# Designing a minibinder for a YdeI-family protein

The target is a bacterial protein annotated as bacteriocin-protection, YdeI or OmpD-associated.

Target sequence: MSKKVTFDAVIIQHGNMNAGYVKFPYDVQELYGVKGQVKVKALIDGKVTYRGSLAKMATPFHVLGITQAIRKELGKELGDTIHIVLEQDKEPREVILPQEVIALFSKHPKAKAFFDKLSYTDRKEYIVWITSAKREETKQNRLNLLIEKLENGRKLNDK

Its site spans strands, loops and a helical region, mixing greasy patches with charged side chains. The binder is a 64-residue helical minibinder.

Starting design: DDDEDRLQAIVDNMTEDDLSNESARIALIVFLENFFGEPLDVDVDDPEEIRQLYEFYRSIFFGQ

The predicted pose of the binder on its target:
């Protein structure tokens, strides 16, 4: 069962950057039973939906990032107060696949089958490994290694 | 789940020396993308971009 909470929070600026967050006023481990990042869905000011994560800073509280895109959609600025209705997001999240990965998987059904059994985080690590390779030669090499690793039942960080 | 705890632990204990490790750099990017709910435009193989991302992470979470 998802434990839904409602609270108001001020959008706090991250240091001197145009980046914002809100403090989560509840104990995440007590509420959701998780120590690390918690996948959440939020309805902000009754109108903007947001699927992100609660993450713990080096402080005793978790935070929710409020991006510039979200602030623009809300018509809000850093320092403003927002109204949040939030619960743990237990629905499967999908990792957005680049077209080149989709095409590659269509040719390698064994690799796709293993990839689809991985956790969201393990899938995301593979995809970030591909998308963050800015050099074309590196990206092509990683696409080949992706298939090899998956066909051998390996996560990205397996030896 | 355990994967989320794994990422949190990696990032919490990360030092600048860990940035030479590809797995650590990927973990940092994934952690921040999950936190913000949007992709980052970062070259994982560019040491300067990764160092800037690490400093950004430190600023967010440690106020440095």
């Amino acid at each position: 069962m998802s434990k839904k909470v409602t609270f108001d929070a001020v959008i706090i600026q991250h240091g001197n950057m145009n980046a914002g967050y809100v403090k989560f006023p509840y104990d995440v481990q007590e509420l959701y039973g998780v120590k690390g990042q918690v996948k959440v869905k939020a309805l902000i000011d009754g109108k903007v939906t947001y699927r992100g994560s609660l993450a713990k800073m080096a402080t005793p509280f978790h935070v929710l990032g409020i991006t510039q895109a979200i602030r623009k959609e809300l018509g809000k600025e850093l320092g403003d107060t927002i109204h949040i209705v939030l619960e743990q997001d237990k629905e499967p999240r999908e990792v957005i696949l680049p077209q080149e990965v989709i095409a590659l998987f269509s040719k390698h059904p064994k690799a796709k089958a293993f990839f689809d059994k991985l956790s969201y985080t393990d899938r995301k690590e593979y995809i970030v490994w591909i998308t963050s390779a800015k050099r074309e030669e590196t990206k092509q090499n990683r696409l080949n290694l992706l298939i090899e690793k998956l066909e051998n039942g390996r996560k990205l960080n397996d030896k | 789940d355990d994967d989320e705890d794994r990422l949190q632990a990696i990032v919490d204990n990360m030092t600048e020396d860990d940035l030479s490790n590809e797995s650590a750099r990927i973990a940092l990017i994934v952690f921040l993308e999950n936190f913000f709910g949007e992709p980052l435009d970062v070259d994982v193989d560019d040491p300067e971009e990764i160092r800037q991302l690490y400093e950004f992470y430190r600023s967010i979470f440690f106020g440095q």

Every structure and binding verdict here comes from computation rather than experiment. Each trial modifies the current lead, initially the starting design, and substitutions carry forward only where stated.

## Trial 1

Q: Do Val30 to Asp and Ser59 to Tyr give the target a stronger predicted partner?

A: No, a far weaker one, with no reliable placement. Val30, in the binder's third helix, rests against target Lys124, Glu125 and Val128, while Ser59 only grazes target Gly15. Burying a charge beside Glu125 may be costly, but neither substitution is tested alone.

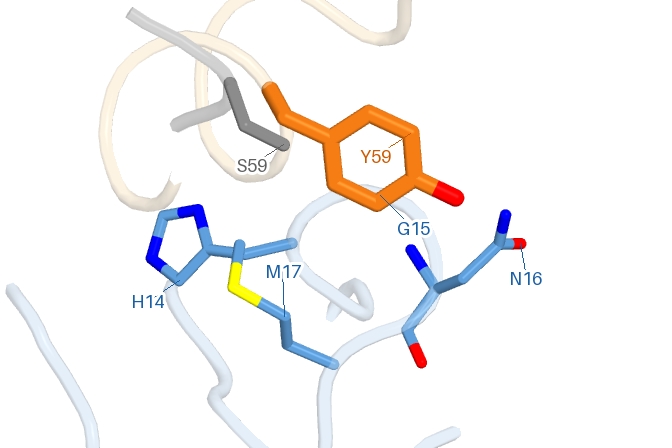
Ser59 to Tyr, overlaid on the earlier pose near target His14 and Gly15, with the old side chain gray, the new orange and target residues blue. Throughout, dashed lines are the polar contacts of just the one model drawn; a bond that most other predictions lack is treated as absent in the text.

## Trial 2

Q: Do Glu4 to Asp and Arg6 to Glu impair predicted binding?

A: No, it is left about intact. In the binder's first helix, position 4 switches its salt bridge from target Lys39 to Arg93, and position 6 loses its bridges to target Asp122 and Glu125. A new backbone hydrogen bond from binder Gln64 to target His14 may help compensate.

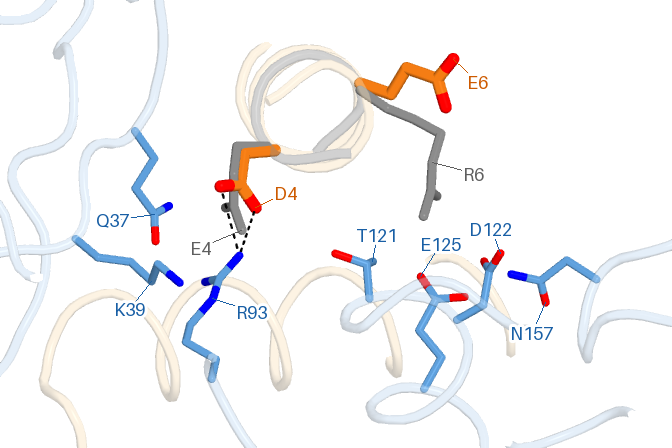
Glu4 to Asp and Arg6 to Glu, with target Lys39, Arg93, Asp122 and Glu125.

## Trial 3

Q: Is predicted binding enhanced by Asn34 to Asp?

A: Yes, and this becomes the current lead. This third-helix position keeps its backbone hydrogen bond to target Ser53 and now also touches and hydrogen-bonds to target Tyr120. Engaging that tyrosine plausibly explains the gain.

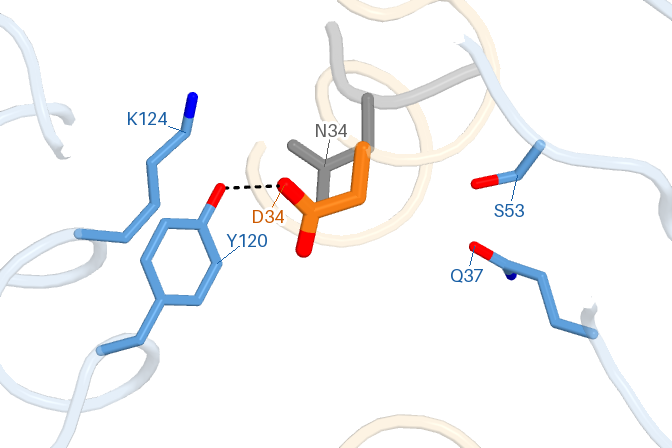
Asn34 to Asp, with target Ser53 and Tyr120.

## Trial 4

Q: Would Gly37 to Asn hurt the binder's modelled grip?

A: No, it improves it and is carried forward. The loop glycine only brushes target Arg51 and Gly52. Asparagine hydrogen-bonds to Arg51's backbone and lies against Arg51 and Arg93, so its amide probably gives the loop a foothold.

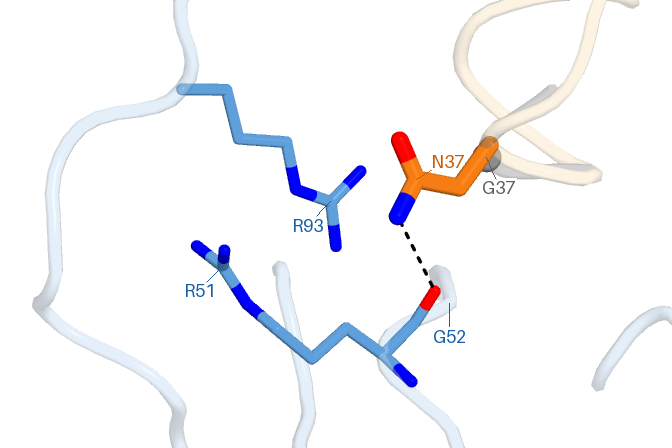
Gly37 to Asn, with target Arg51, Gly52 and Arg93.

## Trial 5

Q: With Ile26 to Tyr and Phe56 to Tyr, is predicted binding worse than the current lead's?

A: Yes, far worse, and no dependable pose emerges. Binder Ile26 nestles against target Glu125, Val128 and Trp129; fourth-helix Phe56 covers target Met17 and Ala19. Extra bulk or a buried hydroxyl could disturb either patch.

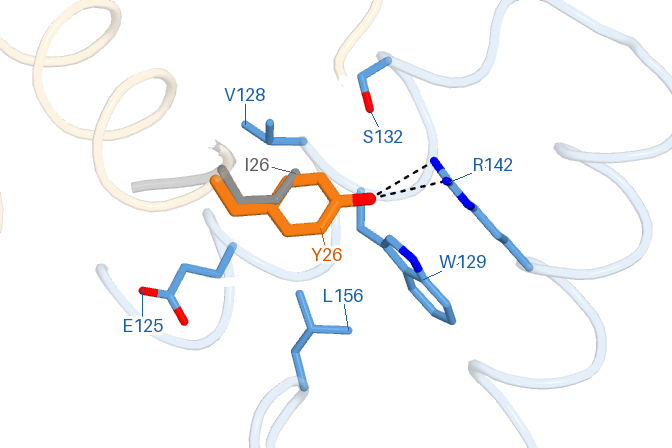
Ile26 to Tyr, with target Glu125, Val128 and Trp129.

## Trial 6

Q: Does Arg6 to Glu alone make a stronger predicted partner?

A: No, a far weaker one. The bridges to target Asp122 and Glu125 vanish, and binder Leu7 leaves target Thr121. An acid facing acids is probably unfavorable, although trial 2 tolerates it in a different background.

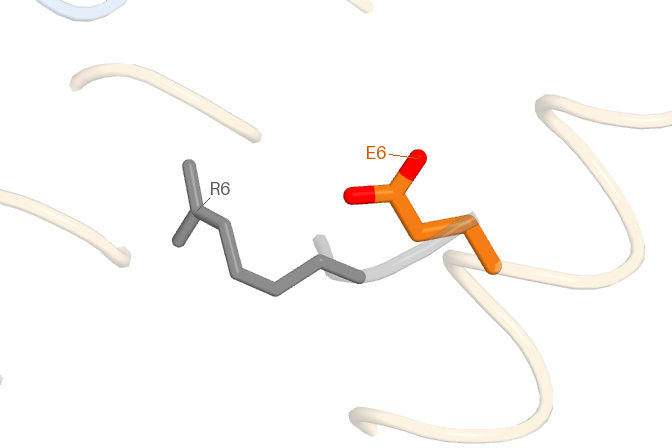
Arg6 to Glu, with the old binder overlaid on the new pose and no target residue close enough to draw.

## Trial 7

Q: Does Arg6 to Lys impair modelled binding?

A: Yes, it does. Lysine keeps the charge but holds neither target Asp122 nor Glu125. Arginine's longer reach and broad guanidinium group seem better suited to spanning them.

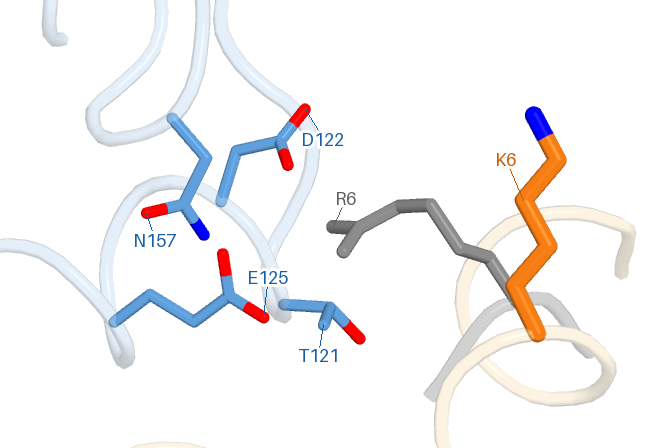
Arg6 to Lys, with target Asp122 and Glu125.

## Trial 8

Q: Is predicted binding enhanced by Asp45 to Tyr and Leu53 to Ala?

A: No, it is greatly diminished. Loop position 45 trades its salt bridge with target Arg142 for a hydrogen bond and packing, and binder Val44 loses its backbone bond to target Ser132. Position 53 gives up only a glancing contact with target Met17, but may also support the binder's fold.

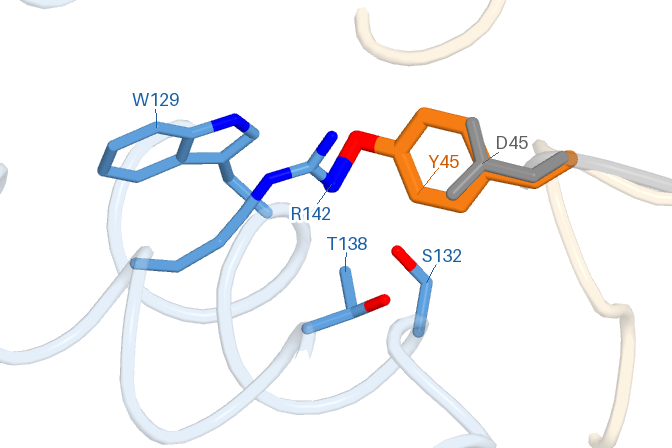
Asp45 to Tyr, with target Ser132 and Arg142.

## Trial 9

Q: Would Asp45 to Thr hurt the predicted grip?

A: Yes, it weakens it greatly. Threonine hydrogen-bonds to target Lys134 instead of pairing with Arg142. The binder shifts, and its Asp3 leaves target Ser119 and Thr121. The lost salt bridge appears to anchor the pose.

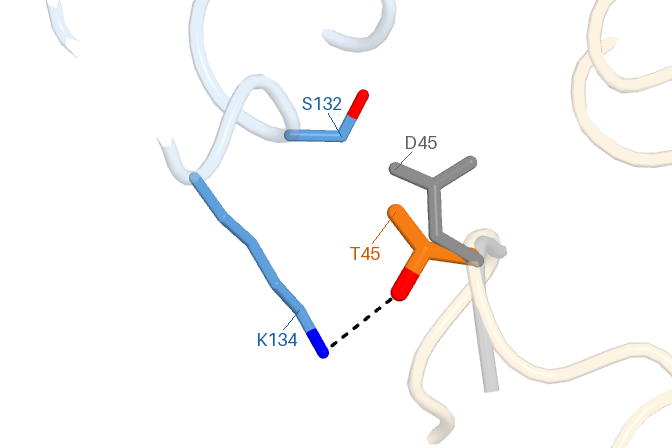
Asp45 to Thr, with the old binder overlaid on the new pose near target Ser132 and Lys134.

## Trial 10

Q: With Glu22 to Leu and Ser23 to Glu, is predicted binding worse than the current lead's?

A: No, it is better, and both third-helix substitutions carry forward. Position 22 gives up a hydrogen bond to target Trp129 and a salt bridge to Arg142, now just skimming them. Position 23 trades its hydrogen bond to target Asn157 for packing, and binder Leu7 gains target Glu125. These contacts do not readily explain the gain.

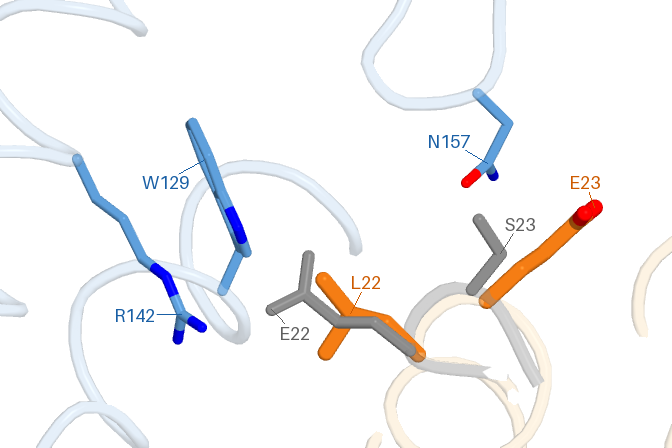
Glu22 to Leu and Ser23 to Glu, with target Trp129, Arg142 and Asn157.

## Trial 11

Q: Does Leu22 to Gln give the target a stronger predicted partner?

A: No, a far weaker one. Glutamine adds hydrogen bonds to target Ser132 and Arg142, but the binder moves and its Asp3 loses target Ser119 and Thr121. The new bonds may come at the expense of the overall fit.

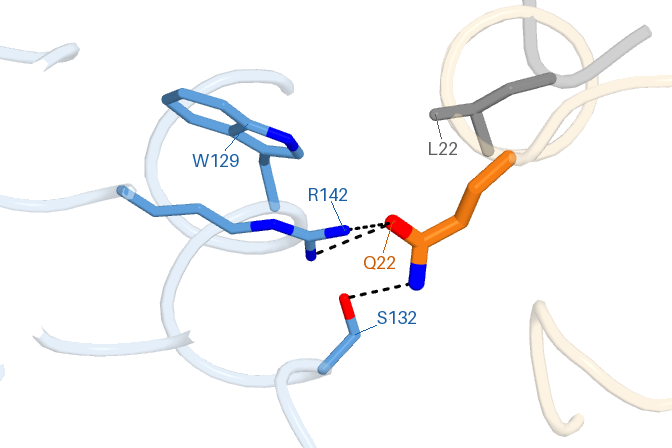
Leu22 to Gln, with the old binder overlaid on the new pose near target Trp129, Ser132 and Arg142.

## Trial 12

Q: Do Asp34 to Asn and Tyr57 to Phe impair predicted binding?

A: No, it stays about the same. Asparagine now keeps the hydrogen bond to target Tyr120, and phenylalanine still leans on target Met57. Neither the charge nor the hydroxyl seems essential in this combination.

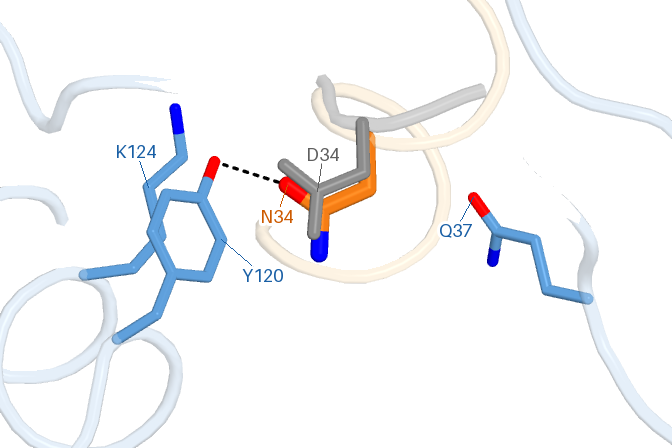
Asp34 to Asn, with target Tyr120 and Lys124.

## Trial 13

Q: Is modelled binding enhanced by Glu38 to Thr and Phe56 to Met?

A: No, it is essentially unaltered. The shorter loop residue at 38 hardly reaches target Thr67, while methionine still covers target Met17 and Ala19. A flexible, greasy side chain apparently can replace the ring.

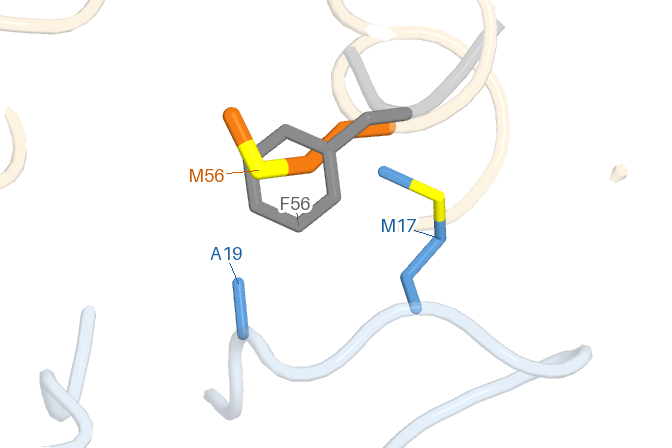
Phe56 to Met, with target Met17 and Ala19.

## Trial 14

Q: Would Phe36 to Ile and Tyr57 to Ile hurt the predicted grip?

A: Yes, they weaken it. Position 36 keeps target Tyr50 and Thr67 but loses Gly65, and position 57 lets go of target Met57. Branched isoleucine probably covers these surfaces less well than a flat ring, though either substitution could be responsible.

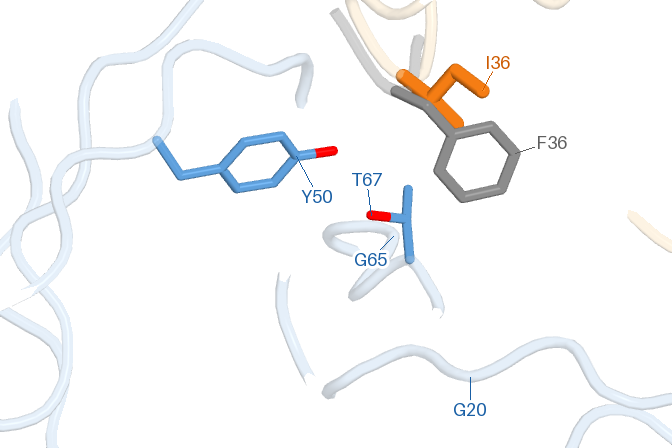
Phe36 to Ile, with target Tyr50, Gly65 and Thr67.

## Trial 15

Q: With Glu33 to Arg and Phe56 to Tyr, is predicted binding worse than the current lead's?

A: Yes, far worse, without a trustworthy pose. Binder Glu33 pairs with target Lys124, which arginine would likely repel. However, Tyr56 also appears in trial 5, so the hydroxyl near target Met17 and Ala19 is equally suspect.

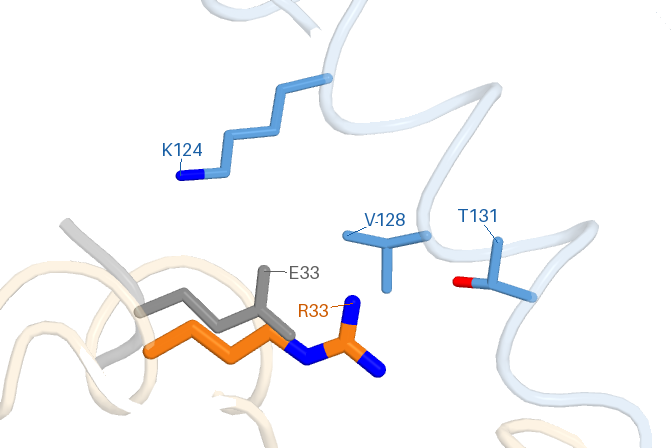
Glu33 to Arg, with target Lys124 and Val128.

## Trial 16

Q: Does Arg6 to Glu make the current lead a stronger predicted partner?

A: No, a weaker one. The bridges to target Asp122 and Glu125 disappear again, and a new one from binder Glu4 to target Lys39 apparently cannot make up for them.

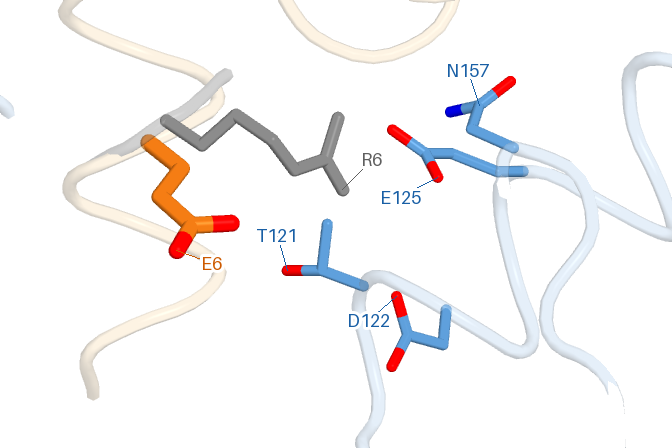
Arg6 to Glu, with target Asp122 and Glu125.

## Trial 17

Q: Do Asp3 to Tyr and Ile60 to Phe impair modelled binding?

A: Yes, binding is impaired. Tyrosine keeps target Thr121 but loses the hydrogen bond to Ser119 and the salt bridge to Lys155, while binder Leu7 also disengages. Phe60 adds target His14 alongside Tyr21. The first helix's losses may outweigh that gain.

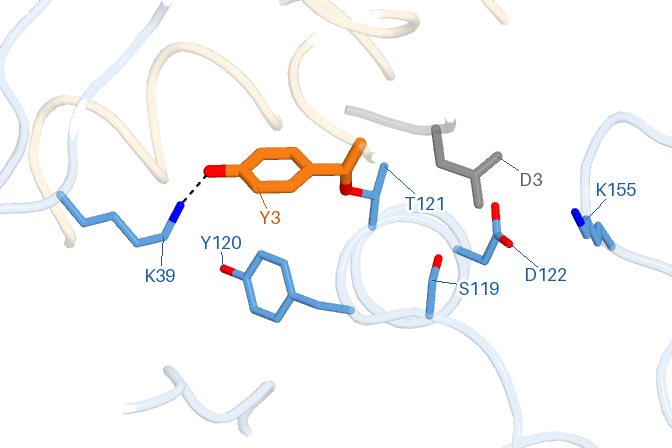
Asp3 to Tyr, with target Ser119, Thr121 and Lys155.

## Trial 18

Q: Is predicted binding enhanced by Asp45 to Trp and Phe56 to Leu?

A: No, it falls sharply, and the binder's placement becomes uncertain. Tryptophan cannot form the salt bridge to target Arg142, a likely cause given trial 9. Leucine's effect beside target Met17 and Ala19 cannot be separated out.

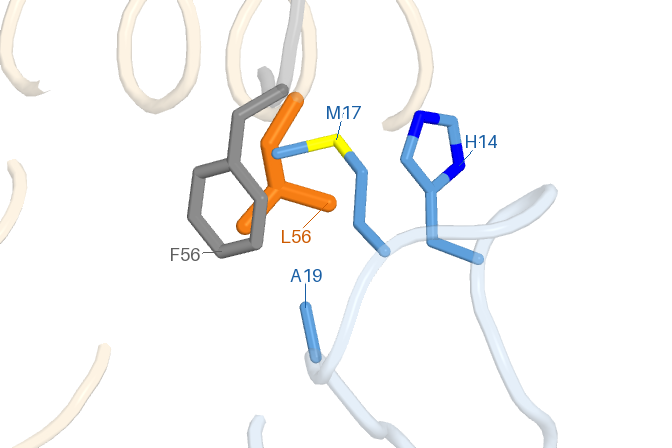
Phe56 to Leu, with target His14, Met17 and Ala19.

## Trial 19

Q: Would Asp46 to Ser hurt the predicted grip?

A: No, it should hold steady. Neither residue makes lasting target contact from this loop position, which probably explains the indifference.

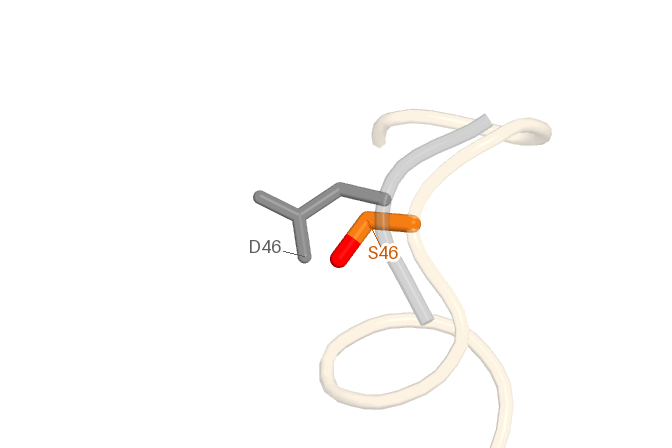
Asp46 to Ser, with no target residue close enough to draw.

## What this target wants

The best design comes from trial 10 and combines Glu22 to Leu, Ser23 to Glu, Asn34 to Asp and Gly37 to Asn. Its interface is confidently modelled, and its predicted binding is far better than the starting design's.

Final design: DDDEDRLQAIVDNMTEDDLSNLEARIALIVFLEDFFNEPLDVDVDDPEEIRQLYEFYRSIFFGQ

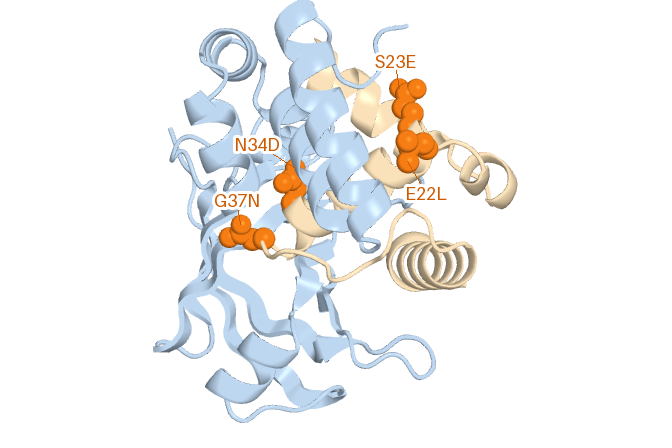
The final complex, with the target pale blue, the binder pale orange and changed side chains as orange spheres.

The predictions favor aliphatic side chains at binder positions 26, 29 and 30 against target Val128 and its neighbors. Aromatic rings at binder 31, 35, 36, 57, 61 and 62 cover the target's strands and Met57 loop, while position 56 accepts phenylalanine or methionine.

Around this packing, they favor binder Arg6 facing target Asp122 and Glu125, and binder Asp45 facing target Arg142. Binder Asp3 and Glu33 also look worth keeping for target Lys155 and Lys124, on less direct evidence. Small polar side chains suit binder 34 and 37, reaching target Tyr120 and Arg51's backbone, and Leu22 paired with Glu23 is favored.

The predictions argue against replacing Arg6, even with lysine, removing the acid at 45, or placing glutamine at 22. Extra bulk or charge at 26 and 30 and tyrosine at 56 also look risky, though each is tested only alongside another substitution.